# Substitutions in a nanobody against a Geobacillus DUF2642 protein

The target was a DUF2642 domain-containing protein from Geobacillus.

Target sequence: MDFAATFEEQLRRLIGETLQVATDNNLIEGQLTDVEDGTIEIQAEAGGYERETRTVLIPLTAVNFVREV

Starting nanobody, numbered sequentially along the chain: QVQLVESGGGSVQAGGSLRLSCAASGKTSNIFVVGWFRQAPGKEREGVAALITKTGSAYYADSVKGRFTVSLDNAKNTVYLQMNSLKPEDTALYYCAAIEALYKDLSDPSVYAYWGQGTQVTVSA

Modelled complex:
């Protein structure tokens, strides 16, 4: 059995958590806010000014792993 | 930083049961997944089961579904593999493994960072 089908389901159970999301070239840190249609949504801080966040959309195919901060 | 020790292997007749243990020690609070793998002579190591420690979710290879059960005892930092209705084709060296992150394919042994030494299970006809 291929366990890959559970990756999206397990990420949905982590919605609300602050995670590090690793791609080939990036480590994106932020709150996981949605998992839908093979895409995750991260609210990442855009910088230190006024605590702005930016929505980052990452395809699940680009995600190598996630871990807790 | 994490050490894993399997126990509980042995010989049993077909139809029998065994319970394997995977005792974890060291910096275990960061473990995200514990997996069970097996390797028969001349075959590649294959995933048997996985447990996501944060959620308690368990996943099984189709070949063992309904016969094997994985569980966690947090007080003992020990993961169990209960193997029922054993068949000769279940004969293999069984390993537990752990990783500190959630990867796409939990059946892929290459993503696991920590490994035990293995415990032999032999099922005779």
């Amino acid at each position: 059995m291929d366990f890959a089908a559970t990756f999206e389901e397990q990420l949905r159970r982590l919605i609300g958590e602050t995670l590090q999301v690793a791609t080939d070239n990036n480590l994106i840190e932020g709150q996981l806010t949605d998992v839908e249609d093979g895409t995750i949504e991260i609210q990442a801080e855009a910088g230190g000014y006024e605590r702005e966040t930016r929505t980052v959309l990452i395809p699940l195919t680009a995600v190598n792993f996630v871990r807790e901060v | 930083q994490v050490q894993l020790v399997e126990s509980g292997g042995g010989s049993v007749q077909a139809g029998g049961s065994l319970r394997l243990s995977c005792a974890a020690s060291g910096k275990t609070s960061n473990i995200f997944v514990v997996g069970w793998f097996r390797q028969a002579p001349g075959k590649e190591r294959e995933g048997v089961a996985a447990l996501i420690t944060k959620t308690g979710s368990a996943y099984y290879a189709d070949s063992v579904k309904g016969r094997f059960t994985v569980s966690l005892d947090n007080a003992k930092n020990t993961v169990y593999l209960q193997m029922n209705s054993l068949k000769p084709e279940d004969t293999a060296l069984y390993y537990c493994a752990a990783i500190e992150a959630l990867y796409k394919d939990l059946s892929d042994p290459s993503v696991y960072a920590y490994w035990g030494q293995g415990t032999q299970v032999t099922v005779s006809a």

All structures and outcomes here were predictions, with no measured affinities behind them.

## Ile52Leu

The first candidate, Ile52Leu in CDR2, ranked about level with the starting design, which remained the current lead. Ile52 had rested against Gln10 in a target helix, whereas the leucine reached target Leu14, one turn further along. Moving the branch point of the side chain traded one contact for another, apparently of similar worth.

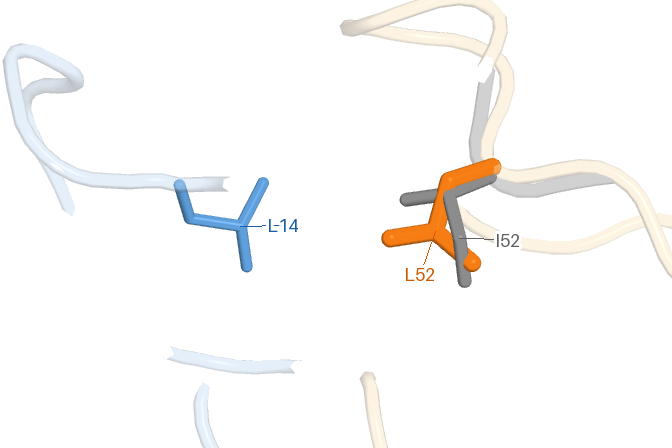
Ile52Leu beside target Leu14, with the old binder laid onto the new pose, the old side chain in gray, the new one in orange and the target residue in blue. In every panel, a dashed line is a polar contact in that particular model; the text goes by what most predictions agree on, which may be fewer bonds.

## Lys54Gln

Predicted affinity fell with Lys54Gln in CDR2, so the lysine stayed. It had lain against target Glu17 and formed a salt bridge with target Glu68. Glutamine offered these acidic residues no countercharge, a plausible cause of the drop, but the candidate could not be placed reliably on the target and its own contacts were unknown.

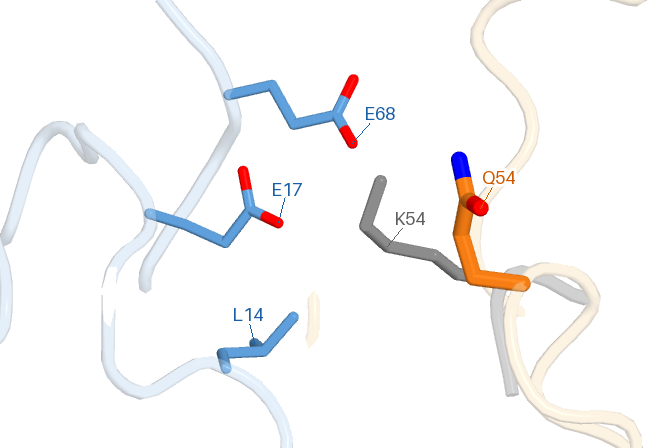
Lys54Gln, with the variant laid onto the earlier design's pose, near target Leu14, Glu17 and Glu68.

## Phe32Gln

In CDR1, Phe32Gln underperformed the current lead in silico and was dropped. The phenylalanine had packed against target Glu68, while the glutamine candidate gave no trustworthy binding geometry. A broad, rigid ring may have supplied a surface that a flexible amide could not, although that inference rested on the old contact alone.

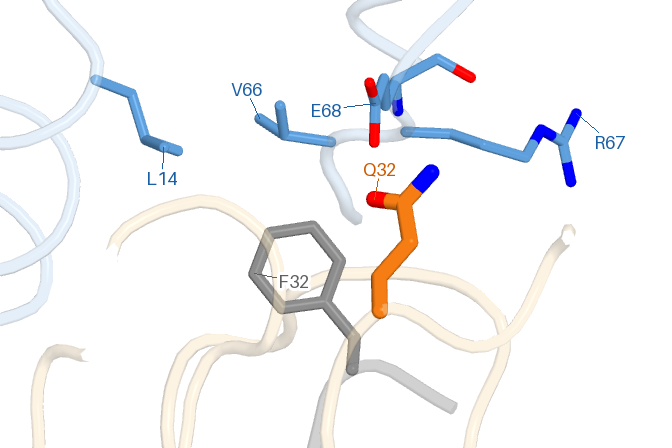
Phe32Gln with target Leu14, Val66, Arg67 and Glu68.

## Ser107Leu

Ser107Leu in CDR3 left predicted affinity essentially unchanged and was not kept. The serine had sat against target Phe3, but the leucine only grazed target Met1. Binder Tyr59 and Leu106 also lost Phe3, and binder Leu102 lost target Gln10, while binder Asp105 picked up Phe3. The contacts around the target's N-terminus were reshuffled for no net return.

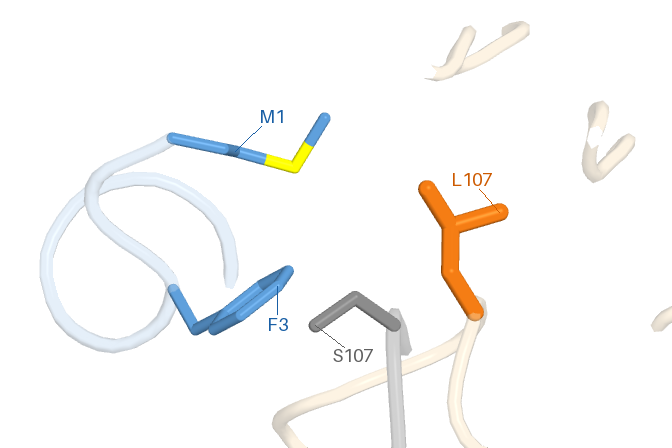
Ser107Leu with target Met1 and Phe3.

## Ile52Val

The Ile52Val candidate ranked higher and became the current lead. Valine, one carbon smaller, gave up the contact with target Gln10 and found no lasting partner of its own. The gains appeared elsewhere, as binder Thr55 met target Leu14 and binder Ala61 met target Phe3. Since leucine, the same size as isoleucine, had made no difference, reduced bulk may have let neighbouring residues settle closer to the target.

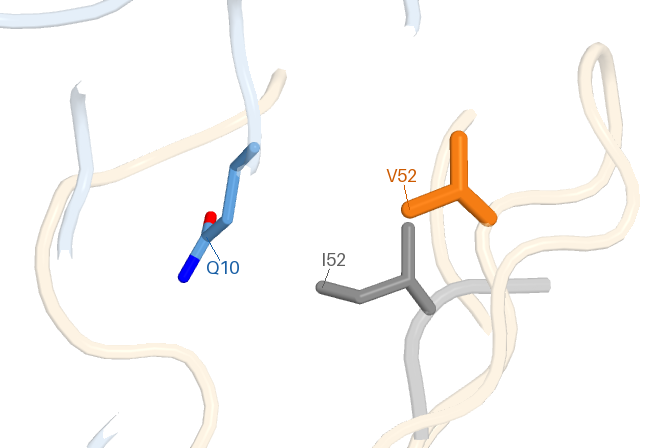
Ile52Val with target Gln10.

## Ser29Asn

Ser29Asn in CDR1 made no appreciable difference to the ranking, and the serine was retained. Both side chains merely brushed target Glu68. At the rim of the interface, one small polar residue seemed to serve as well as another.

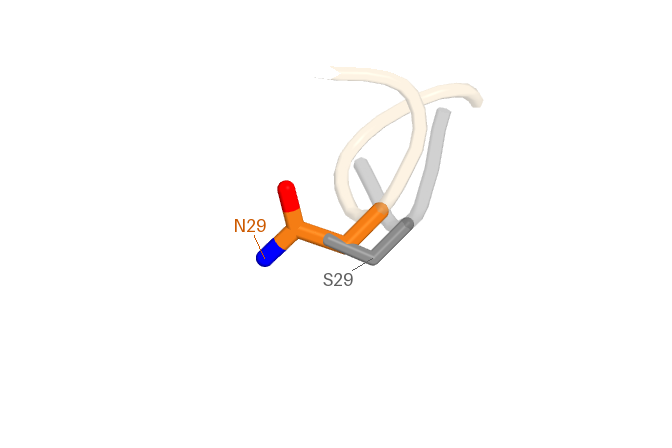
Ser29Asn, with no target residue near enough to be drawn.

## Tyr59Asn

Predicted affinity rose with Tyr59Asn in CDR2, which joined Val52 in the current lead. In the preceding lead, the tyrosine had spread across target Met1, Asp2, Phe3, Ala5 and Gln10. Asparagine kept the Phe3 contact and hydrogen-bonded to the backbone of Ala5.

Elsewhere, binder Thr55 gained target Arg13, binder Ala61 lost target Phe3, and binder Asp62 was no longer close to the like-charged target Asp2. The smaller residue may have allowed a better fit with less repulsion. The ring's wide footprint had evidently been a poor guide to its value.

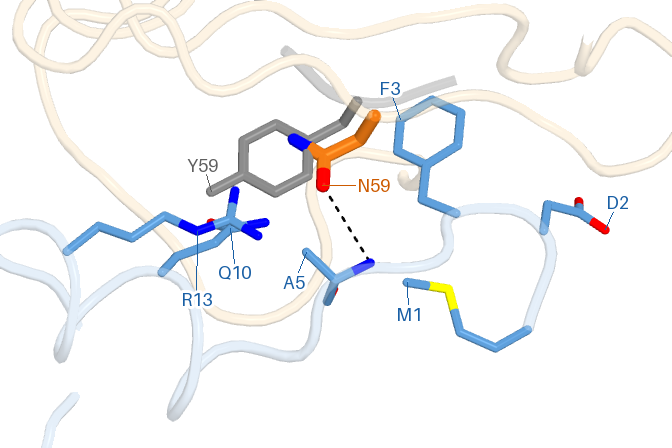
Tyr59Asn with target Met1, Asp2, Phe3, Ala5, Gln10 and Arg13.

## Thr55Glu

With Thr55Glu in CDR2, the nanobody was predicted to bind worse, and the substitution was discarded. Threonine and glutamate both lay against target Arg13 and Leu14, so the contacts did not explain the loss. No salt bridge to the arginine appeared, and an unpaired carboxylate beside a leucine may have paid a price for shedding water.

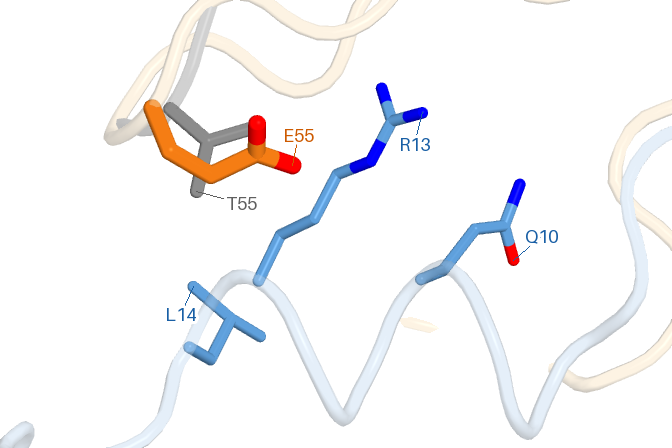
Thr55Glu with target Gln10, Arg13 and Leu14.

## Ser107Leu on the Ile52Val/Tyr59Asn background

Made on the Ile52Val/Tyr59Asn lead, Ser107Leu ranked lower and was set aside. The leucine lost the serine's contact with target Phe3 and held on to nothing in its place. Binder Ala50 also lost Phe3, binder Phe32 lost target Leu19, and the hydrogen bond from binder Ser57 to target Arg13 disappeared. A substitution that had been neutral in the starting design now carried a cost, perhaps because this time no new contact offset the losses.

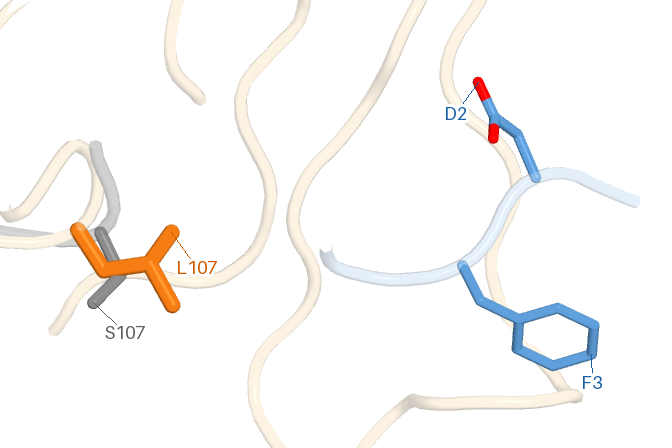
Ser107Leu with target Asp2 and Phe3.

## Lys104Pro

Lys104Pro in CDR3 outperformed the current lead in silico and was carried forward. The lysine had packed against target Phe7 and hydrogen-bonded to the backbone of target Leu60 and Val63. Proline kept only the Phe7 contact. Binder Phe32 also parted from target Leu19, and binder Ser57 lost its hydrogen bond to target Arg13.

Contacts alone therefore could not account for the gain. Proline restricts the backbone and sits well against aromatic rings, so it may have held CDR3 in a shape suited to binding. The lysine's hydrogen bonds may also have scarcely repaid the cost of immobilizing and desolvating a long, charged side chain.

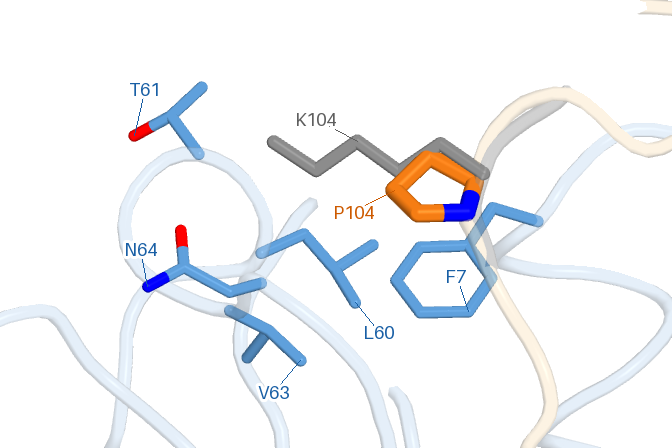
Lys104Pro with target Phe7, Leu60, Thr61, Val63 and Asn64.

## Ser57Gly

The Ser57Gly candidate was predicted to bind about as well as the current lead and did not replace it. In CDR2, Ser57 had hydrogen-bonded to target Gln10 and leaned on target Arg13. Glycine only skimmed both, while binder Val52 came into contact with Gln10. Either the serine's interactions were worth little or the new packing made up for them.

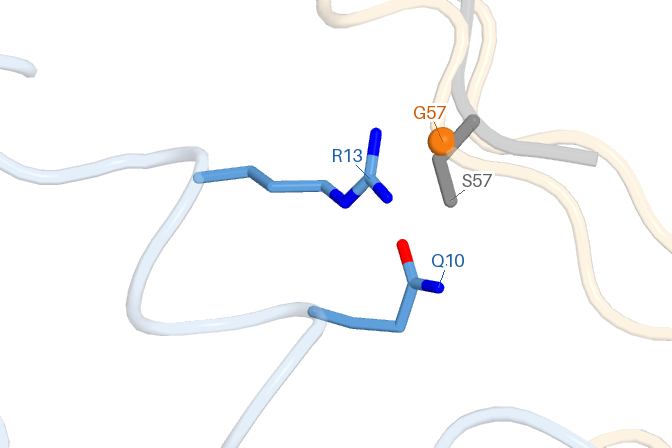
Ser57Gly with target Gln10 and Arg13.

## Leu102Val

Predicted affinity fell sharply with Leu102Val in CDR3, and the leucine was kept. It had nestled among Phe7, Gln10 and Leu11 of the target helix and Val66 of a target strand, with a main-chain hydrogen bond to the Val66 backbone. Valine preserved that bond and still touched Phe7 and Val66, but no longer reached Gln10 or Leu11. The size of the loss suggested that filling this largely hydrophobic site between helix and strand was central to the interface, and that backbone pairing could not make up for a short side chain.

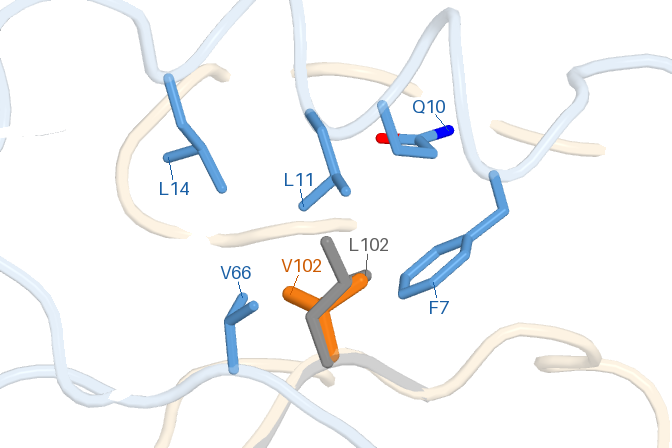
Leu102Val with target Phe7, Gln10, Leu11, Leu14 and Val66.

## Ser29Asn on the Ile52Val/Tyr59Asn/Lys104Pro background

On this background, Ser29Asn again left the ranking much as it was, and the current lead stood. Serine and asparagine each made only glancing contact with target Glu68, so the intervening substitutions had apparently given this position no larger role.

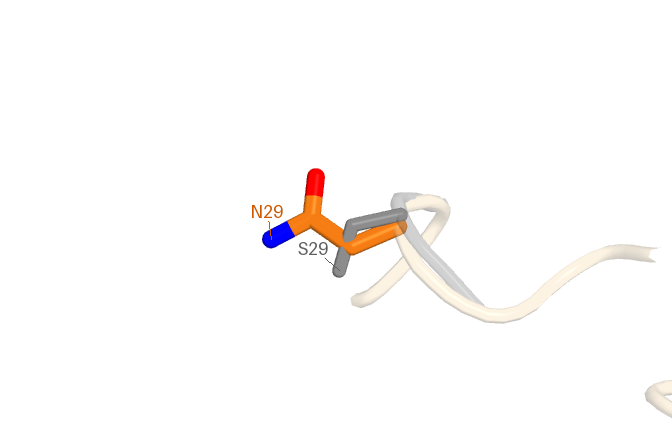
Ser29Asn, with no target residue within drawing distance.

## Thr53Pro

Thr53Pro in CDR2 was neutral in silico and was not adopted. Neither residue made persistent contact with the target. The loop appeared to tolerate a proline here, but without the benefit seen at binder position 104, where the ring lay against the target.

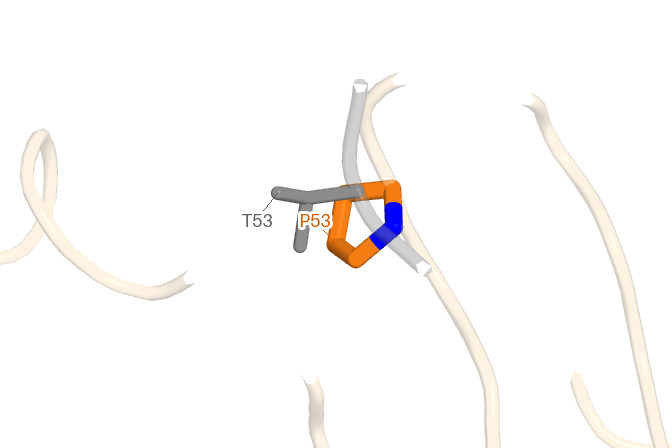
Thr53Pro, with no target residue close enough to show.

## Ser107Phe

Ser107Phe ranked alongside the current lead, which kept its serine. The new ring found no stable partner, and target Phe3 lost its contacts with binder position 107, Ala50, Asn59 and Leu106. Like leucine, phenylalanine disturbed the packing around Phe3 without improving the prediction. The contacts did not reveal why these losses were tolerated when those of the second leucine candidate had not been.

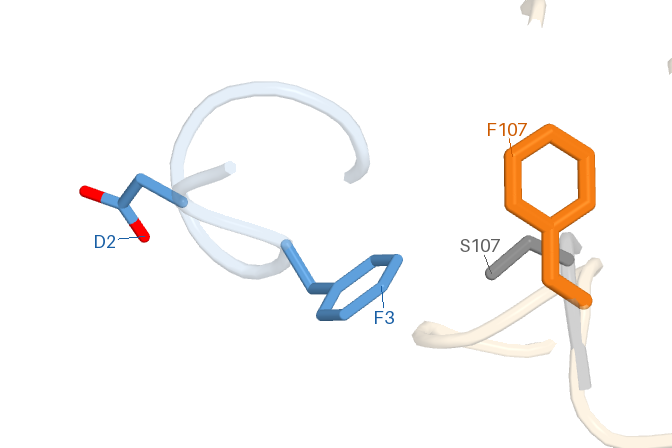
Ser107Phe with target Asp2 and Phe3.

## Gly56Gln

Predicted affinity held steady with Gly56Gln in CDR2, and the substitution was not taken forward. Position 56 had no consistent target contact before or after. Binder Phe32 regained target Leu19, and binder Ser57 recovered its hydrogen bond to target Arg13. These same interactions had vanished when Lys104Pro raised the ranking, which suggested that they counted for little.

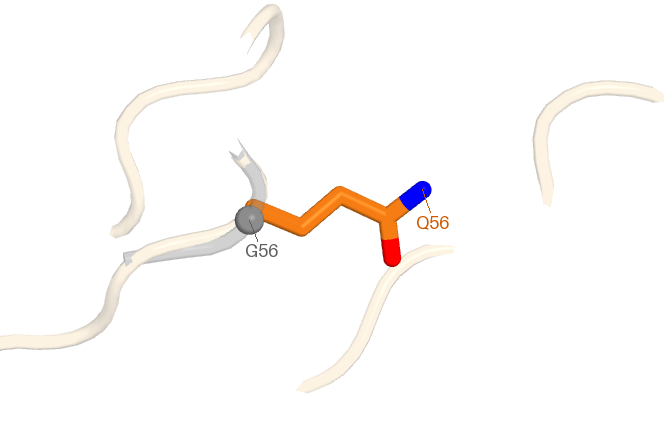
Gly56Gln, with no target residue near enough to appear.

## Lys54His

The Lys54His candidate was predicted to bind worse and was rejected. In the current lead, Lys54 formed salt bridges with both target Glu17 and Glu68. Histidine packed against and hydrogen-bonded to both glutamates and also touched target Leu14, but it is mostly uncharged at neutral pH. Together with the glutamine result, this pointed to positive charge as the useful property, one that extra neutral contacts did not replace.

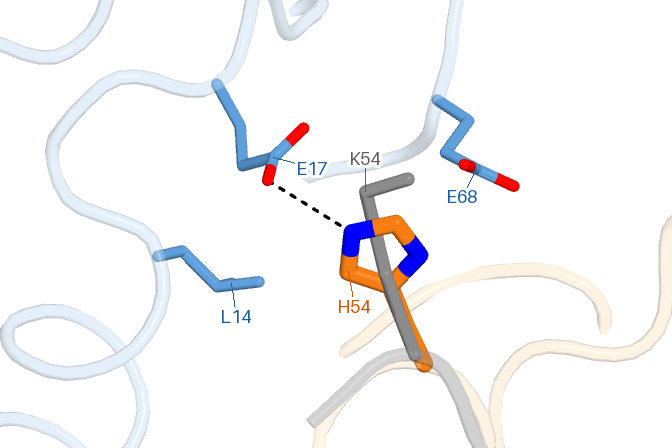
Lys54His with target Leu14, Glu17 and Glu68.

## Asn59Leu

Asn59Leu performed on a par with the current lead in silico, so asparagine stayed. By this stage Asn59 touched target Phe3 and hydrogen-bonded to target Gln10, whereas leucine packed against target Phe3 and Thr6. Gln10 instead met binder Val52 and hydrogen-bonded to binder Thr55. Binder Ser57 also bonded to target Arg13, and binder Ala50 lost Phe3. With polar and nonpolar residues of similar size doing equally well, the earlier gain probably owed more to removing tyrosine's bulk than to a particular hydrogen bond.

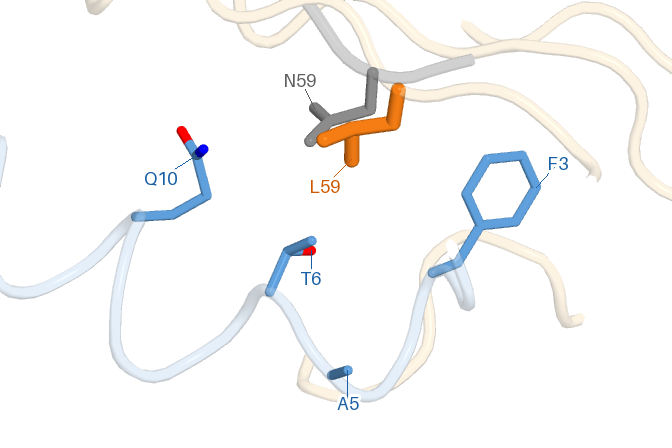
Asn59Leu with target Phe3, Ala5, Thr6 and Gln10.

## Phe32Ser

Phe32Ser ranked lower, leaving the current lead in place. The phenylalanine had covered target Leu14, Arg67 and Glu68, and serine maintained none of those contacts. Binder Lys54 gained a contact with Leu14 but lost its salt bridge to Glu68. As glutamine had also fared worse here, the ring seemed to provide useful packing, and it may have helped keep Glu68 within the lysine's reach.

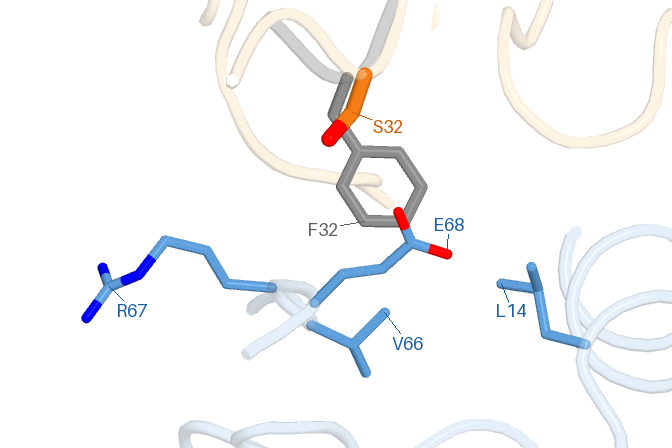
Phe32Ser with target Leu14, Val66, Arg67 and Glu68.

## The resulting design and what the predictions favored

The best design overall was Ile52Val/Tyr59Asn/Lys104Pro, which ranked far higher than the starting nanobody and had a confidently predicted interface.

Final sequence: QVQLVESGGGSVQAGGSLRLSCAASGKTSNIFVVGWFRQAPGKEREGVAALVTKTGSANYADSVKGRFTVSLDNAKNTVYLQMNSLKPEDTALYYCAAIEALYPDLSDPSVYAYWGQGTQVTVSA

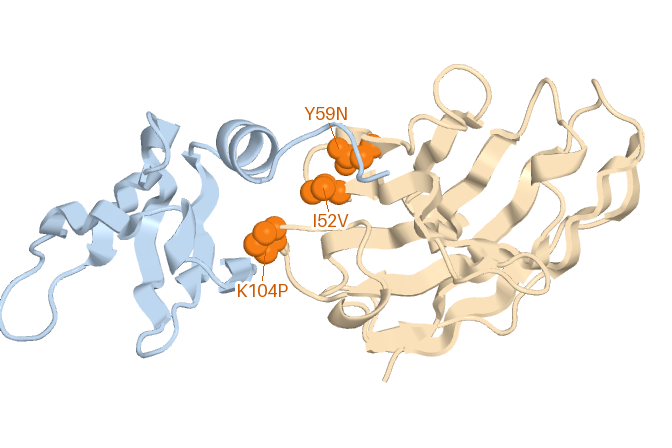
The whole final complex, with the target in pale blue, the binder in pale orange and the side chains of Ile52Val/Tyr59Asn/Lys104Pro as orange spheres.

The predictions favored an interface carried by three binder positions. Position 102 needed leucine's hydrophobic reach into the site lined by target Phe7, Gln10, Leu11 and Val66. Position 54 called for a positive charge facing target Glu17 and Glu68, and position 32 for a large nonpolar ring over target Leu14, Arg67 and Glu68. Binder Ala101 and Tyr103 lay against target Phe65, and binder Leu106 against target Phe3, but their importance went untested.

Around those anchors, the models preferred compact side chains: valine at 52, asparagine or leucine at 59, and proline at 104 against target Phe7. Substitutions at binder positions 29, 53, 56 and 57 made little difference. The changes to avoid, on these predictions, were shortening Leu102, neutralizing Lys54, replacing Phe32 with a smaller polar residue, putting glutamate at 55, and adding bulk at 107, which was at best neutral.